# Designing an antibody Fv against a Holdemania DUF1492 protein

The target is a DUF1492 domain-containing protein from Holdemania.

Target sequence: MNKPLKCREQEGVIRYLTQCYRKSCQRLKLHRFLTPEKKQEHKDQQQCDELTVALYESALEAMPETYREIIVREFLDESADGWFYNYYTKSTFYRLRQRAIHEFMDCLNV

Starting Fv, numbered sequentially along each chain: VH: EVKLVESGGGLVKLGGSLKLSCAASGFTFSNFRMSWVRQTPEKRLELVAAITDIGDLTYYPDTVKGLFTISRDNAKNTLYLQMSRLKSEDTALYYCTRPSGKPFAIGAILYWGQGTSVTVSS VL: DIVLTQSTSSLSASLGDRVTITCRASQDISKKLSWYQQRPDGTVKLLIYYASRLQSGVPSRFSGSGSGTDYSLTITNLEQEDIATYFCQQYLEPLFMTFGGGTKLEIK

Co-folded model of the target and the binder:
Amino acid sequence: MNKPLKCREQEGVIRYLTQCYRKSCQRLKLHRFLTPEKKQEHKDQQQCDELTVALYESALEAMPETYREIIVREFLDESADGWFYNYYTKSTFYRLRQRAIHEFMDCLNV
Amino acid sequence: EVKLVESGGGLVKLGGSLKLSCAASGFTFSNFRMSWVRQTPEKRLELVAAITDIGDLTYYPDTVKGLFTISRDNAKNTLYLQMSRLKSEDTALYYCTRPSGKPFAIGAILYWGQGTSVTVSS
Amino acid sequence: DIVLTQSTSSLSASLGDRVTITCRASQDISKKLSWYQQRPDGTVKLLIYYASRLQSGVPSRFSGSGSGTDYSLTITNLEQEDIATYFCQQYLEPLFMTFGGGTKLEIK
């Protein structure tokens, strides 16, 4: 029986997956400039990276925009501290942040 | 396929009112913020109203604040713009818009309707 | 409000040319800038997001660059279908988006 991950454990998983997403985006960007011969040599890696990007982006797209923006600003984008004060009180934000983390993990079935 | 279909534009007298509608399909409407962007006769693009996915936040530029009201009905997949006390400078083509869902494009507009024309005459 | 300035309102170029359209922001927008093509029939299409990322389905002759306050769109090997007006848009705060004034591209 699988126990649900705690919020701190889920946060660690999101940070890891976000790092994988960034690396896959970088490799795909560089792959465009390879010769046709080198593109064929790296085809398996390119396909893996395309899947990684698609899964991450599909999970975000399946979420309401409110939660999607929180995930992006908190984990992917290095938004300034307190970016959320334009929208939320601190207590409201951290409640929504926990919901956003949970929703993202659910979209990934983890 | 994502579709955004505006309606409700037309000729309206100075000081009059008009309500625009945007029928959305092909995506989960309640997952996206929505916006109205207008193009003036001078071909400038301007945000005129935006609303969050659940409708809890709205905002307007100063030029239309207090005059336009954006709203949404997530059960009907429809976005609205109520315009009041219309001025000649409100003459424009009004677009219903939806942003990308991609993480690096969270506020970049991906889908534009064909627009509905509003002409304010004296 | 964040003001976007496209200093050139109109450009003429020949088929096959390379053109660069600029967009300057009144403050650092951290690459949260997109480029749009509006064709003469009025249709609007996303070309570039995050300053330099090509939207799916957009030809690779379009590219974007920039950071901070200075951004550009480059079109290489101009084709007839590239006759359009090009707008930049910032989304530093997505609810508070603003647009550049546009650059009309004509082909001689």

All structures and binding changes here come from a model's prediction of each variant's interface, not from measurement.

## Around target Arg73 and Asp77

VL Lys32 forms a salt bridge with target Asp77. What does tyrosine in its place do?

Prediction: Computed binding goes down sharply, and the Fv cannot be placed reliably. The likely reason is that neutral tyrosine cannot preserve the charge pair.

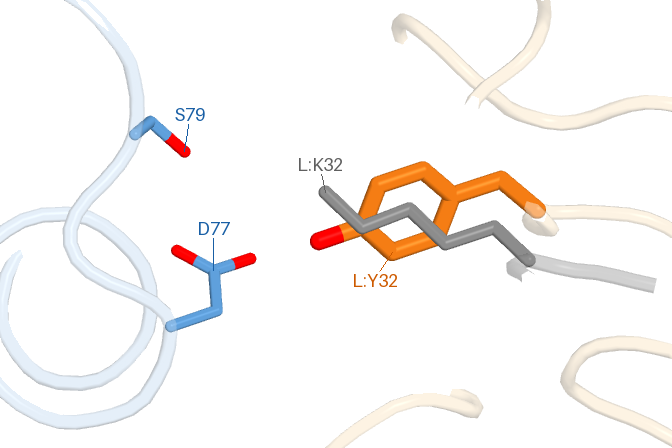
Tyrosine in place of VL Lys32 near target Asp77 and Ser79, with the old side chain gray, the new one orange and target residues blue. These views use one predicted model apiece and draw its polar contacts as dashes; the text counts only contacts that most of the models share.

VL Leu92 hydrogen-bonds through its backbone to target Arg73. What about tyrosine here?

Prediction: The mutation is tolerated but not kept. The bond persists, as suits a main-chain contact. New packing by VL Pro94 may offset losses that include the salt bridge from VL Glu93 to target Arg73.

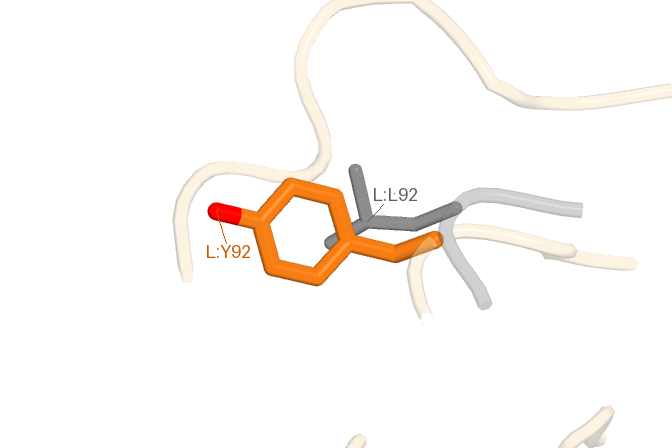
Tyrosine in place of VL Leu92, with no target residue close enough to show.

## The helix beginning at target Glu65

VH Asp53 hydrogen-bonds to the backbone of target Glu65 and Thr66, and to that threonine's side chain. How does arginine fare in its place?

Prediction: It is expected to be severely damaging, and no dependable bound structure emerges. A long, positive side chain probably cannot replace a compact hydrogen-bond acceptor.

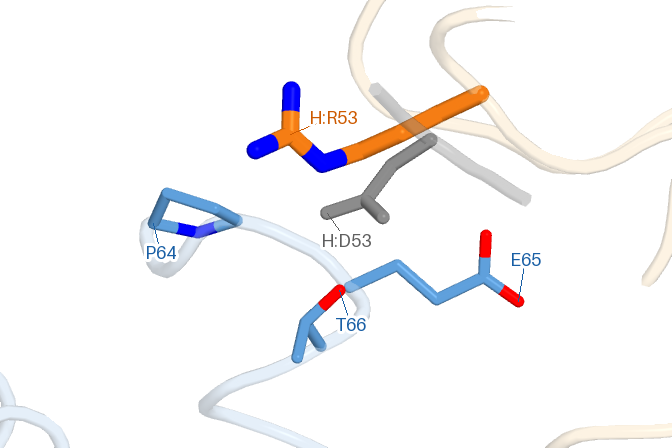
Arginine in place of VH Asp53, beside target Pro64, Glu65 and Thr66.

VH Ile106 rests against target Arg68, Glu69 and Val72. What if it becomes phenylalanine?

Prediction: Computed binding goes down. The ring also reaches target Glu65, but VH Pro103 and Phe104 leave target Tyr21, and VL Glu93 loses its salt bridge. The extra bulk may displace neighbouring loops.

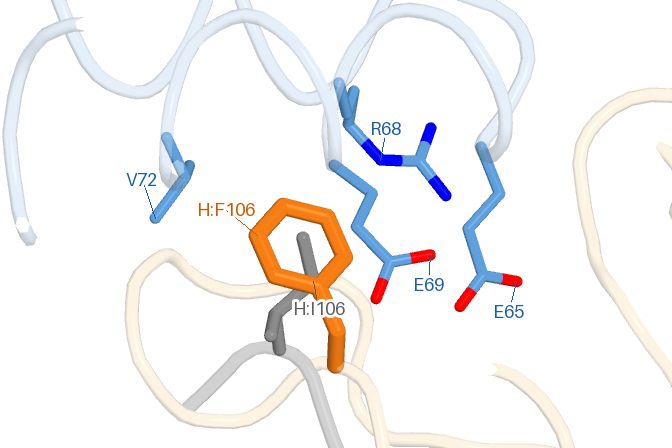
Phenylalanine in place of VH Ile106, with target Glu65, Arg68, Glu69 and Val72.

## CDR-L3 and the heavy-chain loops

VL Tyr91 makes no consistent target contact. Does glycine in its place matter?

Prediction: Computed binding goes up, and this mutant becomes the running best. Glycine makes no lasting contact either, but VL Tyr50 and VH Phe104 now engage target Asp77. Removing the ring may let the loops settle differently. Contact with target Tyr21 disappears here too, so it seems dispensable.

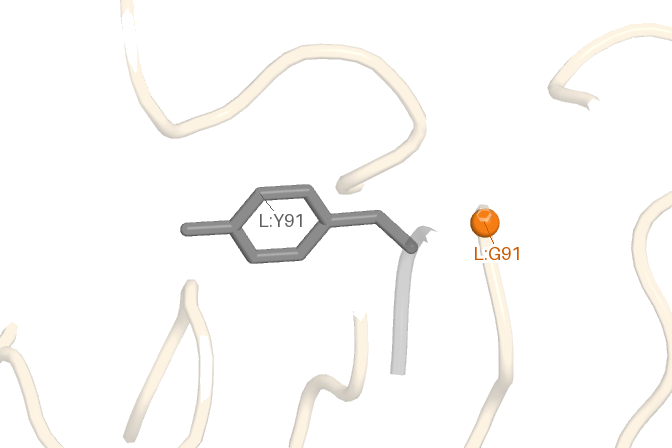
Glycine in place of VL Tyr91, with no target residue near enough to draw.

VH Asn31 meets target Met63, Pro64 and the Glu65 backbone, while VH Phe104 lies against target Leu76 and Asp77. What follows from tyrosine in place of Asn31 and isoleucine in place of Phe104?

Prediction: The pair is predicted to be highly damaging, leaving the binding geometry uncertain. Crowding by tyrosine or loss of phenylalanine's flat face could be responsible.

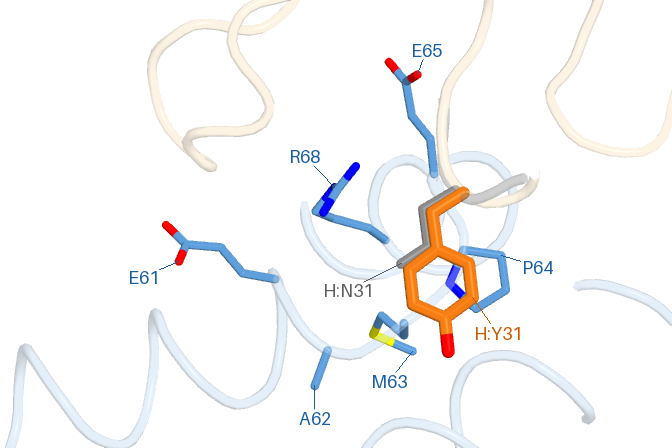
Tyrosine in place of VH Asn31, near target Glu61 through Glu65 and Arg68.

VH Arg33 forms salt bridges with target Glu65 and Glu69, and VH Leu57 touches target Tyr87 and Tyr88. What about isoleucine in place of Arg33 with lysine in place of Leu57?

Prediction: Computed binding goes down steeply. Isoleucine still touches target Glu65, and lysine keeps the tyrosine contacts while bonding to the target Tyr87 backbone. The lost salt bridges are a plausible cause, though neither mutation is tested alone.

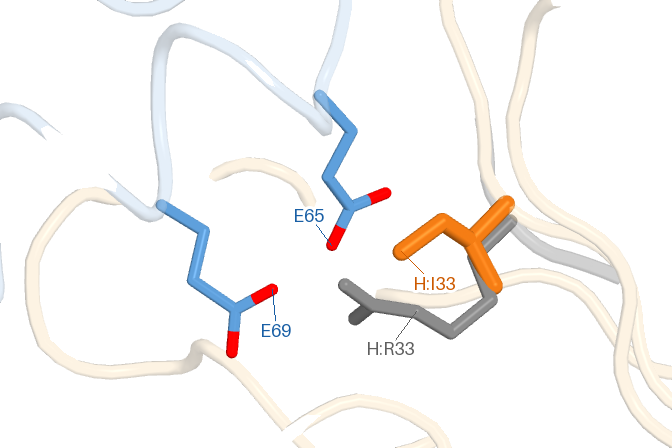
Isoleucine in place of VH Arg33, facing target Glu65 and Glu69.

## The CDR-H2 loop

What does alanine in place of VH Leu57 do beside target Tyr87 and Tyr88?

Prediction: It is expected to be damaging. Alanine no longer reaches either ring, which suggests that leucine's hydrophobic contact is useful.

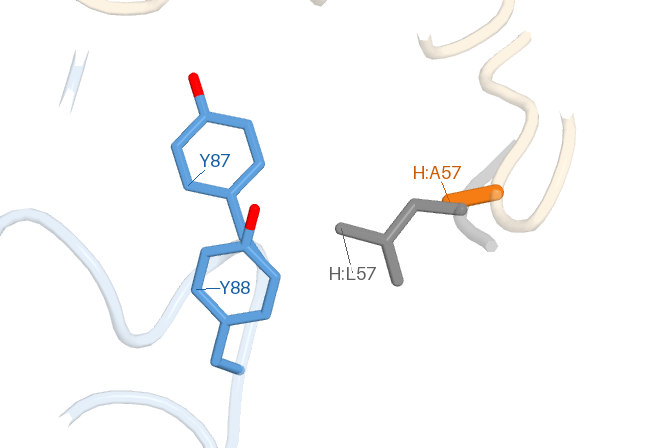
Alanine in place of VH Leu57, with target Tyr87 and Tyr88.

VH Gly55 has no regular partner on the target. What happens with glutamate in its place?

Prediction: Computed binding goes up substantially, and the mutation joins the running best. Glutamate forms salt bridges with target Arg95 and Arg99, while VH Ile54 gains contact with target Pro64 and Thr66. The benefit probably comes from reaching a previously unused positive patch.

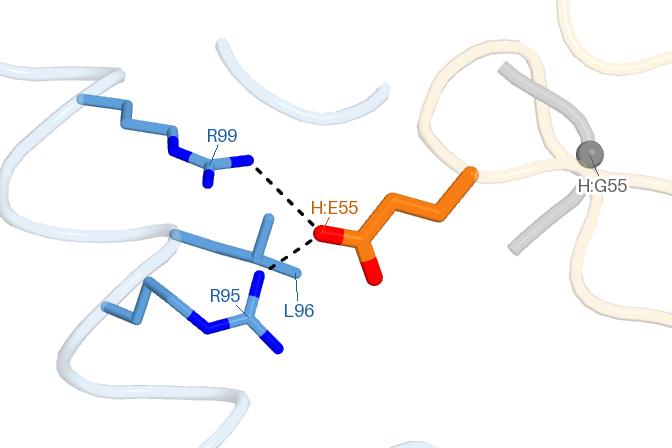
Glutamate in place of VH Gly55 near target Arg95, Leu96 and Arg99, with the old binder overlaid on the new pose.

VH Ile54 sits against target Pro64, Thr66 and Tyr67. How does phenylalanine compare?

Prediction: Computed binding goes down. The ring keeps those contacts and adds target Leu96, but VH Glu55 loses its bridge to target Arg99, and some VL packing goes too. The added surface apparently does not repay these losses.

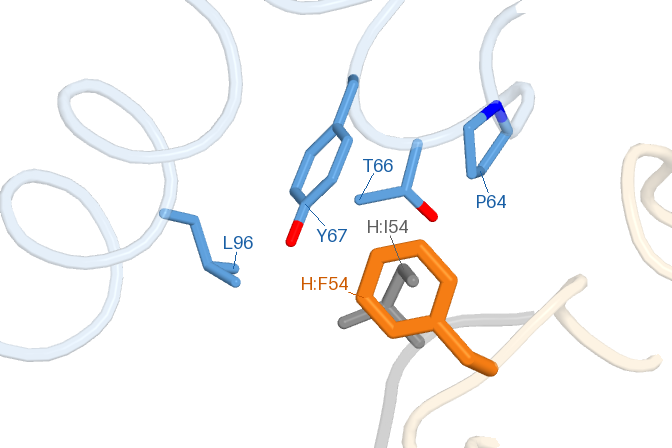
Phenylalanine in place of VH Ile54, among target Pro64, Thr66, Tyr67 and Leu96.

## Around target Glu65, Arg68 and Tyr87

VH Asn31 touches target Pro64 and bonds to the backbone of target Ala62 and Glu65. The VH Gly101 backbone bonds to target Arg68. What about lysine in place of Asn31 with proline in place of Gly101?

Prediction: The pair is predicted to be advantageous, and both enter the running best. The contacts are unchanged and do not explain the gain. Proline might stiffen its loop, or lysine might suit the acidic surroundings, but their effects cannot be separated.

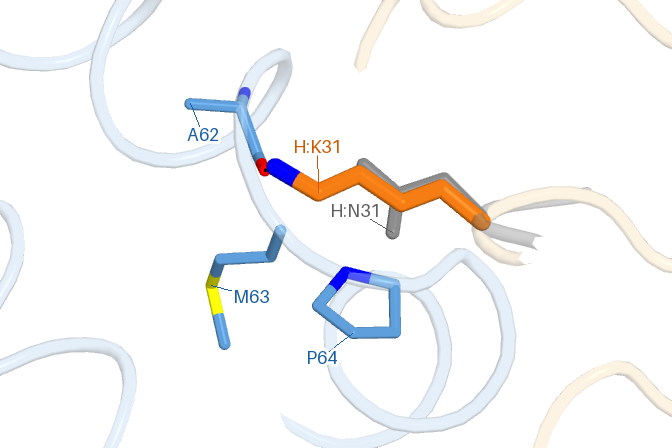
Lysine in place of VH Asn31, beside target Ala62, Met63 and Pro64.

VH Tyr59 leans on target Tyr87 and bonds to its backbone, and VH Pro99 contacts target Glu65. What do methionine in place of Tyr59 and lysine in place of Pro99 do?

Prediction: Computed binding holds level, and neither is kept. Both new residues only graze those partners. VH Arg33 trades its bridge to target Glu65 for hydrogen bonds with target Thr66 and Tyr88, perhaps compensating.

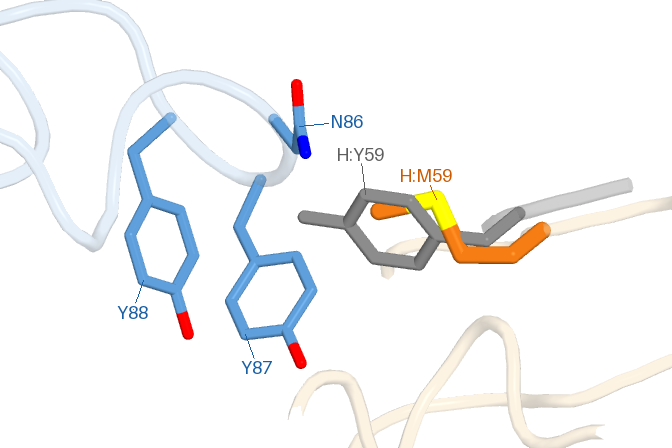
Methionine in place of VH Tyr59, with target Asn86, Tyr87 and Tyr88.

VH Arg33 pairs with target Glu65 and Glu69, and VL Pro94 touches target Tyr87. What results from isoleucine in place of Arg33 with serine in place of Pro94?

Prediction: Computed binding goes down. Serine hydrogen-bonds to target Glu69 and Tyr87, but arginine's salt bridges vanish, along with some contacts to target Asp77. Losing the positive charge is again a likely, unproven cause.

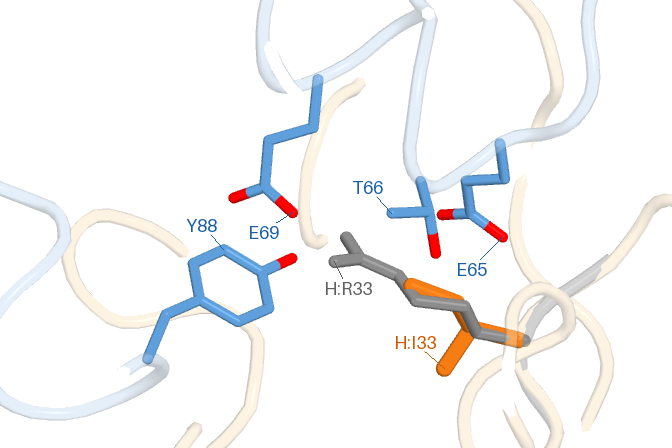
Isoleucine in place of VH Arg33, near target Glu65, Thr66, Glu69 and Tyr88.

VH Phe32 only brushes target Glu65 and Arg68. What does tyrosine in its place change?

Prediction: The mutation is tolerated but not carried forward. Contact remains marginal, and the added hydroxyl seems to find no partner.

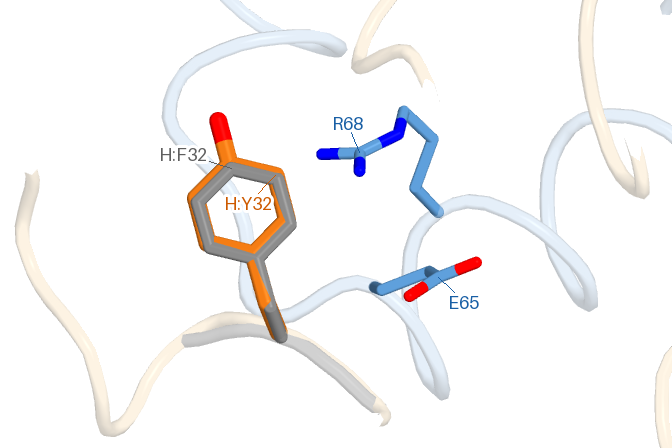
Tyrosine in place of VH Phe32, with target Glu65 and Arg68.

## Polar contacts across both chains

The VL Leu92 backbone bonds to target Arg73. What about aspartate in place of this leucine?

Prediction: Computed binding is essentially unchanged, so leucine stays. Aspartate keeps the bond and adds a salt bridge to the same arginine, but positive VL Lys32 now lies near that arginine too. Repulsion may cancel the benefit.

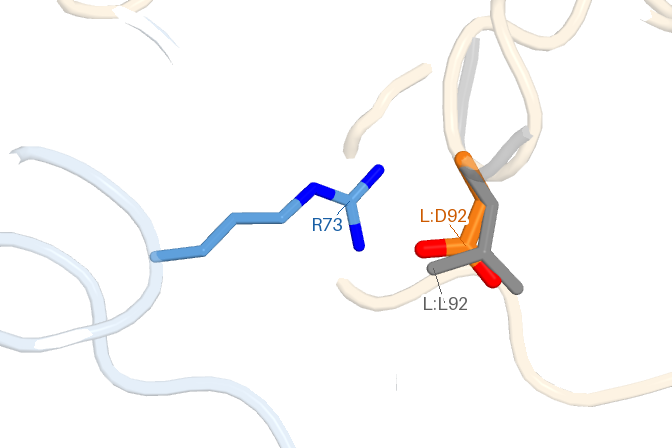
Aspartate in place of VL Leu92, beside target Arg73.

VH Asp53 nestles against target Pro64 and Glu65 and hydrogen-bonds to target Glu65 and Thr66. How does asparagine fare in its place?

Prediction: It is predicted to be severely damaging. Asparagine retains the bonds to target Thr66 but loses the packing and the bond to target Glu65. Since arginine also fares badly, the exposed backbone NH groups at the start of this helix probably favor a negative carboxylate.

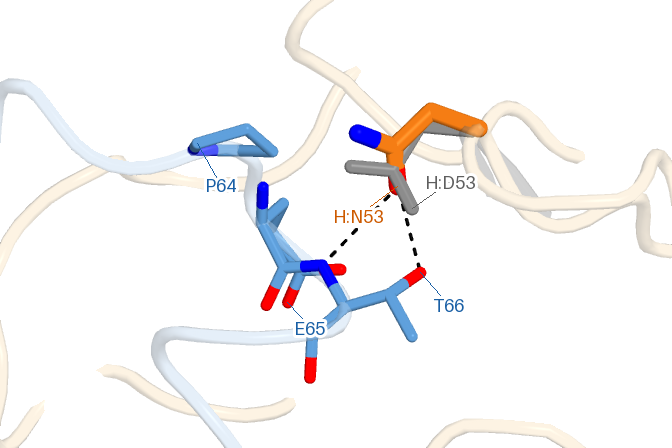
Asparagine in place of VH Asp53, with target Pro64, Glu65 and Thr66.

VH Phe32 and Ser100 both skim target Arg68, and the former also target Glu65. What about tyrosine in place of Phe32 with glycine in place of Ser100?

Prediction: Computed binding goes down, with no change in contacts to explain it. Tyrosine alone is tolerated, which points to glycine, possibly through a looser CDR-H3.

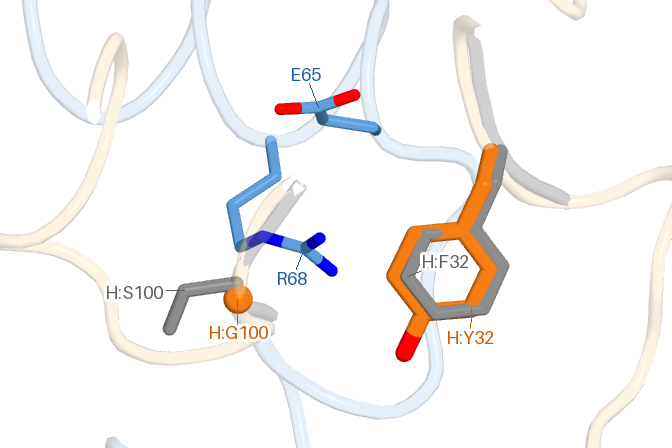
Tyrosine in place of VH Phe32 and glycine in place of VH Ser100, near target Glu65 and Arg68.

VH Thr52 lightly contacts target Thr66, while VL Tyr50 touches and hydrogen-bonds to target Asp77. What follows from aspartate in place of Thr52 and tryptophan in place of Tyr50?

Prediction: The combination is expected to be damaging. Tryptophan keeps the contact without the hydrogen bond, the new aspartate hardly engages the target, and VH Arg33 loses its bridge to target Glu65. Either mutation could be responsible.

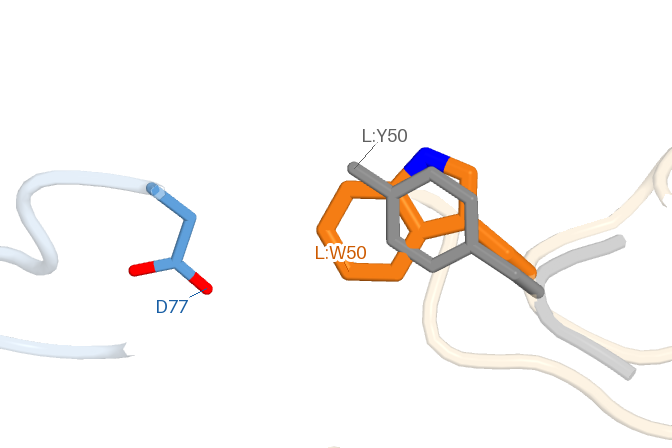
Tryptophan in place of VL Tyr50, beside target Asp77.

## What this target wants from a binder

The best design overall carries glycine in place of VL Tyr91, glutamate in place of VH Gly55, lysine in place of VH Asn31 and proline in place of VH Gly101. Its computed binding is far above the starting design's, and its interface is modelled with confidence.

Final Fv: VH: EVKLVESGGGLVKLGGSLKLSCAASGFTFSKFRMSWVRQTPEKRLELVAAITDIEDLTYYPDTVKGLFTISRDNAKNTLYLQMSRLKSEDTALYYCTRPSPKPFAIGAILYWGQGTSVTVSS VL: DIVLTQSTSSLSASLGDRVTITCRASQDISKKLSWYQQRPDGTVKLLIYYASRLQSGVPSRFSGSGSGTDYSLTITNLEQEDIATYFCQQGLEPLFMTFGGGTKLEIK

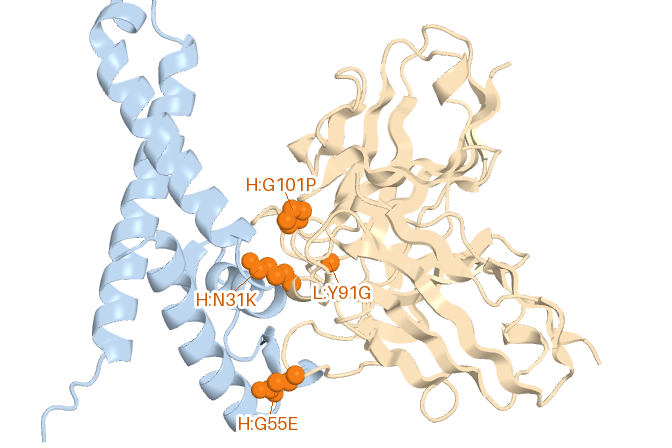
The final complex, with the target pale blue, the binder pale orange and side chains that differ from the start as orange spheres.

The predictions favor well-placed charges: aspartate at VH 53 against the backbone of target Glu65 and Thr66, and glutamate at VH 55 facing target Arg95 and Arg99. They also favor lysine at VL 32 for target Asp77 and, judging only from paired mutations, arginine at VH 33 for target Glu65 and Glu69.

Around these charges, medium-sized aliphatic side chains suit VH 54, 57 and 106, which rest near target Pro64, Tyr88 and Arg68 respectively. Glycine is preferred over tyrosine at VL 91, and VH Lys31 and Pro101 are favored as a pair.

The predictions argue against removing the key charges, shortening VH Leu57 to alanine, placing phenylalanine at VH 54 or 106, and probably glycine at VH 100. An extra contact seems to offer little when it unsettles an existing salt bridge.